The starting design was a 124-residue nanobody modelled against the bacteriophage Gp15 protein, with all three CDR loops touching the target.

Target sequence: MQGWTLPTTVTVGGKPYAVHTDYRDILDIIDHLQNTDDNEQERWYIAMALFYENWRDIPAQNRQEAAERMAEFIACGKTQGKPGAKREIDWQQDAELIVGGVNKVAGCEVRALPYLHWWTFIAYFMNIGSGPLATVVGIRHKLAKGQKLEKWEQQFYRENKEIVDLRPQLTKEEEAEKQRLLALLGEA

Starting nanobody: QVQLQESGGGLVQAGGSLRLSCTTSGRTDSMSFLSWFRQAPGEEREFVGAISGSGTRAYYADSVKGRFTISRDNAKNTFYLQMNSLKTEDTAVYYCAANTNGDGITLPELYDYWGQGTQVTVSS

Computed backbone of the complex, before any changes:
């Protein structure tokens, strides 16, 4: 029954395949897919190898279907998205705000759980409601739309610009170069 | 529809090792997790660990991490609990269980299928 059970397999080529479903595994996969290294095909192949427990068992002719099933799983079974939606949340930059909100909804420290299904984690996330994350995302949304900030939002933004402004996503090469330069300056 | 049977329990000295087996039968392809629980006298059933679908990922309670390992042999329809560095506190009846829910792996009430249990006694 959809919505009352949580999938731990996906069907590819008519055959069920076990997948990694813990939210931490899925966040790692999302982080890898957002890496802007030049080779998009390689990014998708590696993500699928991380997602499917027995990736080598999936025939090569079924790889396109396997990618579609992974994308659907990450979207919690939804196949539609809003065209042109702007990036308003970054799972890495906003991690502390996200965890704070998720823990409030879940009533526990989710990072201490031995396992938490991705769809359960997202259900908590979608129900965070008001709070620090909502403030940050709301300001980002208004800025992206060219909307006016209220006076209190303007003050919050001025005082917290580093938190609110989304950092550009660096390629692996760009991130490595950044870390090398920081180490040379003695500040790492 | 799913039947589970434990074996391998017994008496072992503290610091020793023991391997439990759980043989599965029936429609195991619909099981999201195969898990071990334990129950000491006068206590509630306690989550020990779980293994996912194809058996490549396992999850453990903090009290057993680093000492216990869960593995699966799909060819034999059997999964195992390897218990090393046993302590007297590990003395309990050990149960294997199967969960179709896909979450709540530490909650016994979300497991529909249980074995009959096997006694593990760790002596000092």
């Amino acid at each position: 029954m959809q919505g009352w059970t949580l999938p731990t397999t996906v069907t590819v080529g008519g055959k069920p395949y076990a997948v990694h479903t813990d939210y931490r595994d899925i966040l790692d996969i999302i982080d890898h897919l957002q890496n802007t290294d030049d080779n998009e095909q390689e990014r998708w192949y590696i993500a699928m190898a991380l997602f499917y427990e027995n990736w080598r068992d999936i025939p090569a002719q079924n790889r396109q279907e396997a990618a579609e099933r992974m994308a659907e799983f990450i979207a919690c079974g939804k196949t539609q998205g809003k065209p042109g939606a702007k990036r308003e949340i970054d799972w890495q930059q906003d991690a502390e705000l996200i965890v704070g909100g998720v823990n409030k909804v879940a009533g526990c420290e989710v990072r201490a759980l031995p396992y938490l299904h991705w769809w359960t984690f997202i259900a908590y996330f979608m129900n965070i409601g008001s709070g620090p994350l909502a403030t940050v995302v709301g300001i980002r949304h208004k800025l992206a739309k060219g909307q006016k900030l209220e006076k209190w939002e303007q003050q919050f933004y001025r005082e917290n610009k580093e938190i609110v402004d989304l950092r550009p996503q660096l390629t692996k090469e760009e991130e490595a170069e950044k870390q090398r330069l920081l180490a040379l300056l003695g500040e790492a | 529809q799913v039947q589970l049977q434990e074996s391998g329990g017994g008496l072992v000295q503290a610091g020793g090792s023991l391997r439990l087996s759980c043989t599965t039968s029936g429609r195991t392809d619909s099981m999201s997790f195969l898990s071990w629980f334990r129950q000491a006298p006068g206590e509630e059933r306690e989550f020990v660990g779980a293994i996912s679908g194809s058996g490549t990922r396992a999850y453990y309670a903090d009290s057993v991490k680093g000492r216990f390992t869960i593995s699966r042999d799909n060819a034999k329809n059997t999964f195992y609990l390897q218990m090393n560095s046993l302590k007297t506190e590990d003395t309990a009846v050990y149960y294997c269980a199967a969960n179709t829910n896909g979450d709540g792996i530490t909650l016994p009430e979300l497991y529909d299928y249980w074995g009959q249990g096997t006694q593990v006694t760790v002596s000092s």

All structures were computed, and each mutation's effect was inferred from how a structure prediction model rated the interface, with nothing measured. Numbering is sequential along each chain and follows no antibody scheme.

In the binder's CDR1, Ser32 hydrogen-bonded to target Thr8. In CDR2, Ser52, Ser54 and Thr56 all hydrogen-bonded to target Glu53, while Arg57 formed a salt bridge with target Asp25. In CDR3, Asn101 paired backbones with target Leu6, and Asp103 bonded to target His117 and Thr120. The binder's Phe33, Tyr59 and Ile105 gathered around target Tyr115. Each step mutated the parent, meaning the best design so far.

The first step, S54T in CDR2, ranked far higher and became the parent. Serine's hydrogen bond to target Glu53 gave way to threonine resting against target Thr9, suggesting that the extra methyl group found useful surface. Elsewhere, binder Thr56 gained a backbone bond to target Glu53 and binder Arg57 engaged target His20, while binder Gly102 lost its backbone bond to target Tyr115.

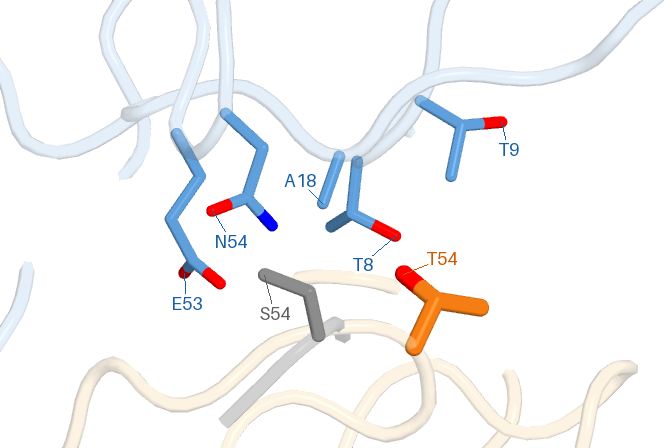
S54T near target Thr9 and Glu53, with the old side chain gray, the new one orange and target residues blue. In every panel, a dashed line is a polar contact in that particular model; the text follows the consensus of the predictions, so the two can differ.

S32H in CDR1 made predicted binding much weaker. The parent's serine only grazed target Leu6 and Thr8, and with histidine the model could not place the nanobody reliably. A residue that makes little contact may still have little room to grow.

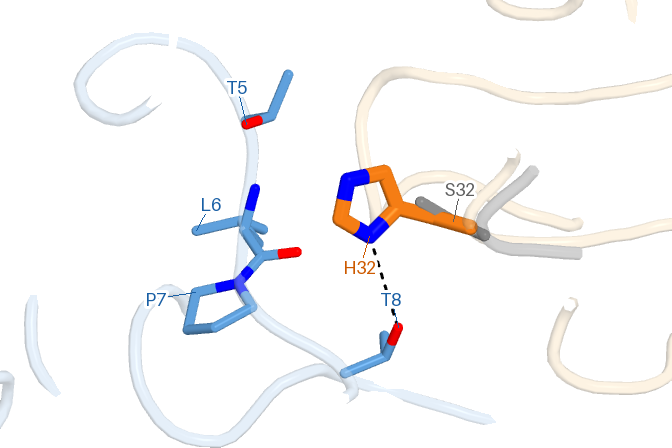
S32H beside target Thr5, Leu6, Pro7 and Thr8.

S32F ranked far below the parent. Replacing the lightly touching serine with a purely hydrophobic ring also left the pose uncertain, pointing to bulk as the likely shared problem.

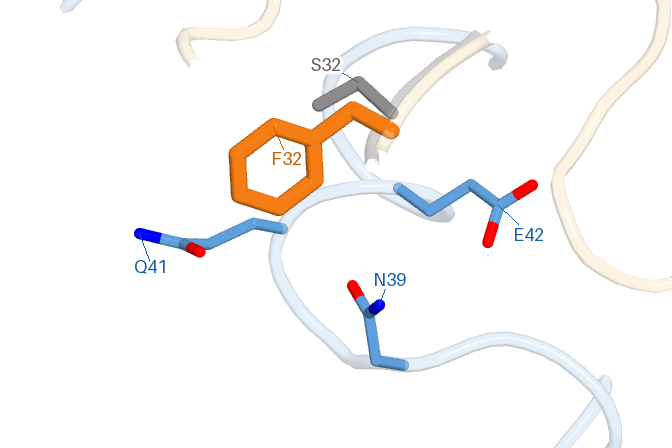
S32F with target Asn39, Gln41 and Glu42, the parent overlaid on the new pose.

With D103M in CDR3, predicted affinity was much lower. Aspartate had lain against target Leu6, Tyr115 and His117, hydrogen-bonding to the His117 backbone and to Thr120. Methionine yielded no dependable complex, plausibly because a long nonpolar chain cannot replace a compact carboxylate as a hydrogen-bond acceptor.

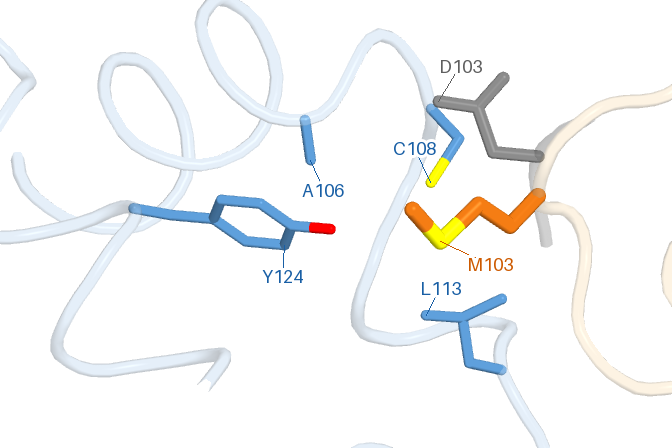
D103M with target Ala106, Cys108, Leu113 and Tyr124, the parent overlaid on the new pose.

S32Q+T56I, spanning CDR1 and CDR2, was a poorer predicted binder. Glutamine added hydrogen bonds to target Thr8 and the Leu6 backbone. Isoleucine kept the backbone bond to target Glu53 but lacked threonine's side-chain bond, and binder Asp103 lost its packing against target Tyr115. This step alone could not assign the loss to either mutation.

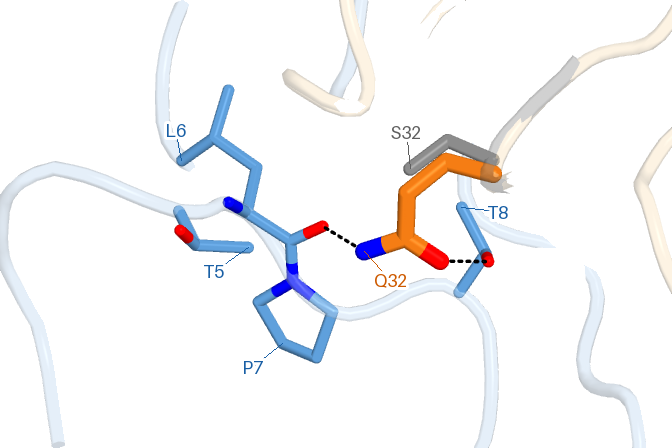
S32Q beside target Thr5, Leu6, Pro7 and Thr8.

S32N was predicted to diminish binding. Asparagine hydrogen-bonded to target Thr8 and leaned against it, where serine had only brushed past, so the contacts did not explain the drop. Every replacement at this position was larger than serine, which suggested a preference for small size.

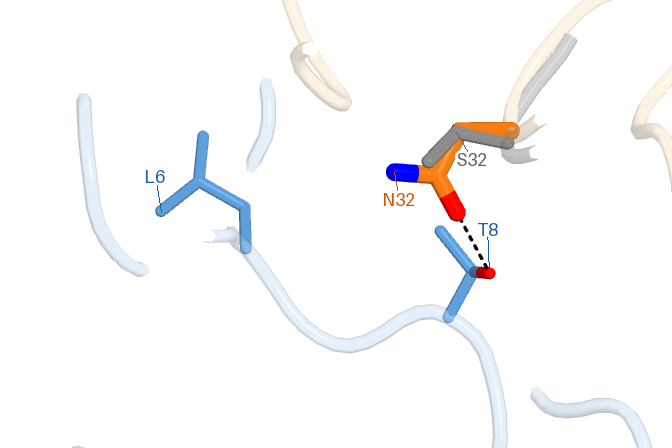
S32N beside target Leu6 and Thr8.

T56K in CDR2 ranked far lower. Threonine had held target Glu53 through both backbone and side chain, whereas the lysine variant found no reliable placement. A positive charge might seem suited to a glutamate, but lysine's length may have put that charge in an unhelpful place, perhaps near the binder's own Arg57.

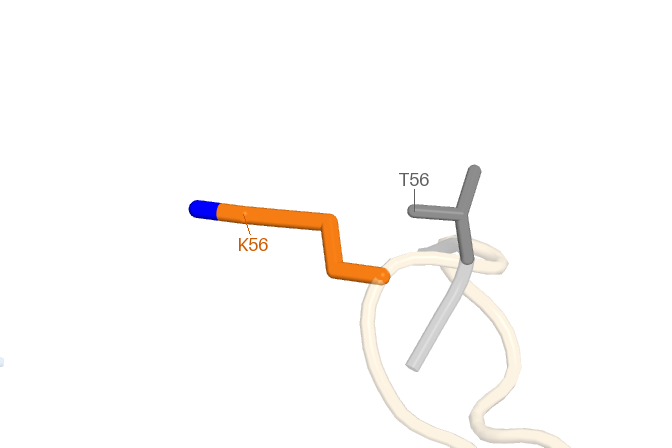
T56K, the parent overlaid on the new pose, with no target residue near enough to draw.

N101V in CDR3 raised predicted affinity and joined S54T in the parent. Both residues made the same backbone-to-backbone hydrogen bond with target Leu6, so no new contact accounted for the gain. Beta-branched valine favors an extended backbone and may have steadied the shape needed for that pairing.

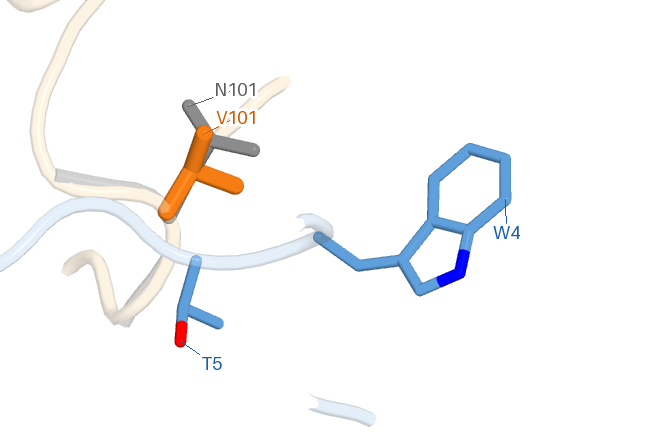
N101V near target Trp4 and Thr5.

V101D produced a much poorer predicted binder. Valine's backbone pairing with target Leu6 gave way to an uncertain pose. Since the similarly sized asparagine had supported that pairing, charge was the likelier culprit: a carboxylate is costly to remove from water without a partner.

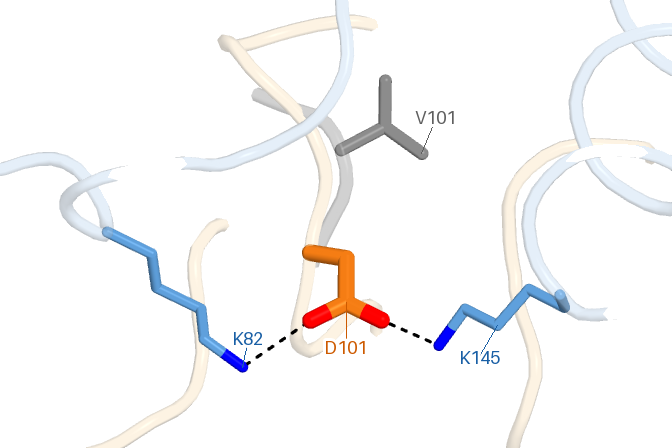
V101D with target Lys82 and Lys145, the parent overlaid on the new pose.

S52Q+T54L in CDR2 was predicted to boost binding, and both mutations were carried forward. Binder Ser52 had by then no consistent target contact, while the longer glutamine reached the backbone of target Val19 with a hydrogen bond. Leucine extended threonine's packing from target Thr9 to Pro16, Tyr17 and Ala18, a strand surface that appeared to suit a larger nonpolar group. Binder Gly102 regained its bond to target Tyr115, although binder Arg57 lost a backbone bond to target Glu53 and binder Asp103 lost packing against target Tyr115 and Leu116. Either mutation, or both, could have supplied the gain.

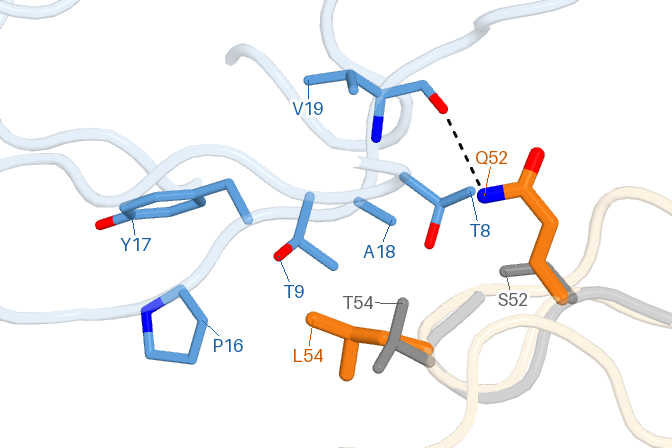
S52Q+T54L among target Thr9, Pro16, Tyr17, Ala18 and Val19.

T56D+Y59F, also in CDR2, left predicted affinity about the same, and the parent stayed. Aspartate kept the backbone bond to target Glu53 but traded the side-chain bond for a close approach of like charges. Phenylalanine lay against target Pro114 and Tyr115 just as tyrosine had, suggesting that the ring mattered more than its hydroxyl, though opposing effects could have cancelled.

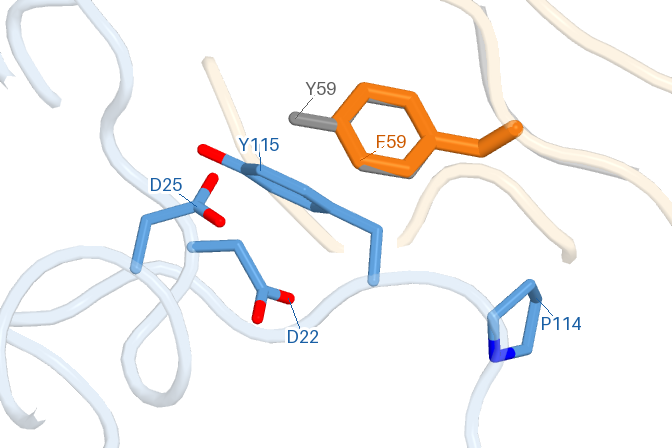
Y59F near target Asp22, Asp25, Pro114 and Tyr115.

Predicted binding was weaker with G55D in CDR2. Glycine had skimmed target Ala18 and Glu53; aspartate pressed against both, bringing two negative charges together. Binder Gln52 gained contacts with target Thr8, but binder Leu54 slipped off target Tyr17 and binder Thr56 lost its backbone bond to target Glu53. Crowding and repulsion may both have contributed.

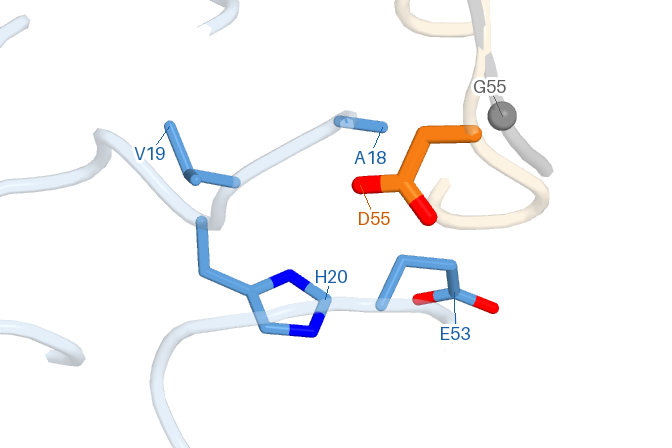
G55D near target Ala18, Val19, His20 and Glu53.

T100K in CDR3 ranked about level with the parent and was not kept. Threonine and lysine each made only glancing contact with target Thr5, as expected at an interface's edge. Binder Gly102 lost its bond to target Tyr115 without evident cost.

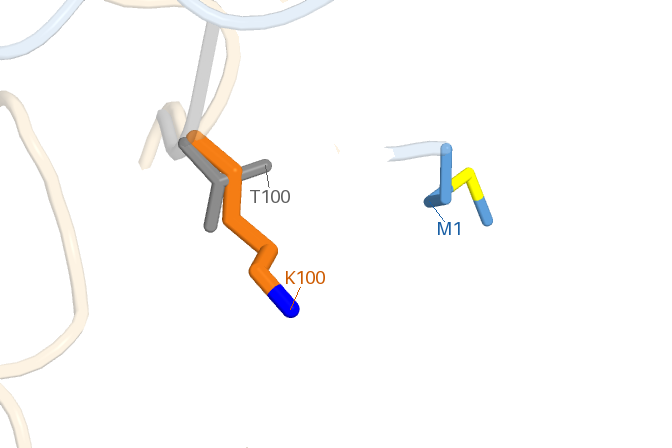
T100K near target Met1.

T56E left predicted binding essentially unchanged, so the parent remained. Glutamate retained the backbone bond to target Glu53 and gave up the side-chain one, implying that threonine's hydroxyl was dispensable.

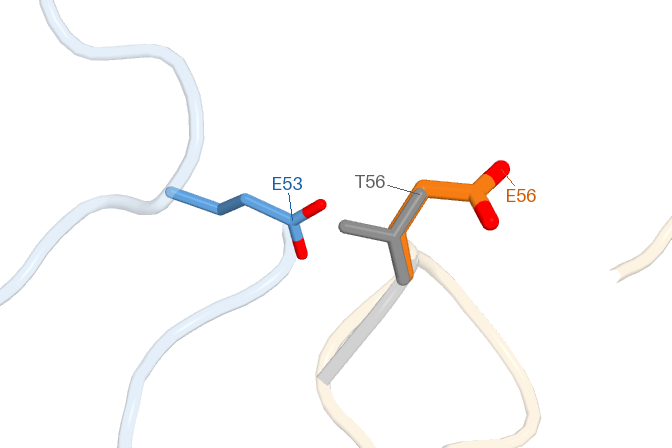
T56E beside target Glu53.

G55R gave much lower predicted affinity. Where glycine had lightly touched target Ala18 and Glu53, arginine merely grazed Glu53 and Asn54. Binder Gln52 gained a hydrogen bond to target Thr21, but binder Leu54 lost its hold on target Pro16 and Tyr17. Both charges at position 55 had thus disturbed the neighboring leucine, suggesting that the loop relied on glycine's small size or backbone freedom.

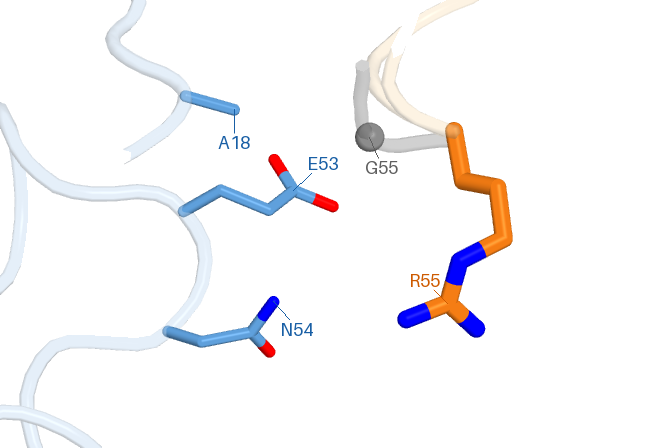
G55R near target Ala18, Glu53 and Asn54.

The best design overall carried S52Q+S54L+N101V relative to the start. It ranked far higher than the starting nanobody, and its interface was predicted with confidence.

Final nanobody: QVQLQESGGGLVQAGGSLRLSCTTSGRTDSMSFLSWFRQAPGEEREFVGAIQGLGTRAYYADSVKGRFTISRDNAKNTFYLQMNSLKTEDTAVYYCAANTVGDGITLPELYDYWGQGTQVTVSS

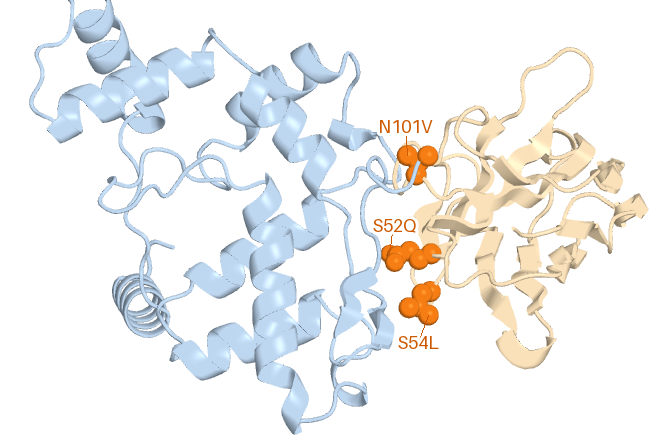
The final complex, with the target pale blue, the binder pale orange and the side chains of S52Q+S54L+N101V as orange spheres.

Against this target, the predictions favored a CDR2 combining nonpolar Leu54, spread over target Thr9 and Pro16 to Ala18, with Gln52 reaching the target's Val19 backbone. In CDR3 they favored uncharged, beta-branched Val101 alongside target Leu6, and Asp103 accepting hydrogen bonds from target His117 and Thr120. The binder's Phe33, Ile105 and an aromatic ring at 59 covered target Tyr115, while its Arg57 paired with target Asp25, although positions 33, 57 and 105 were never varied.

The predictions also favored keeping binder Ser32 and Gly55 small, while tolerating lysine at 100 and acidic residues at 56. The changes they argued against were added bulk at 32, either charged replacement at 55, lysine at 56, aspartate at 101 and methionine in place of the carboxylate at 103.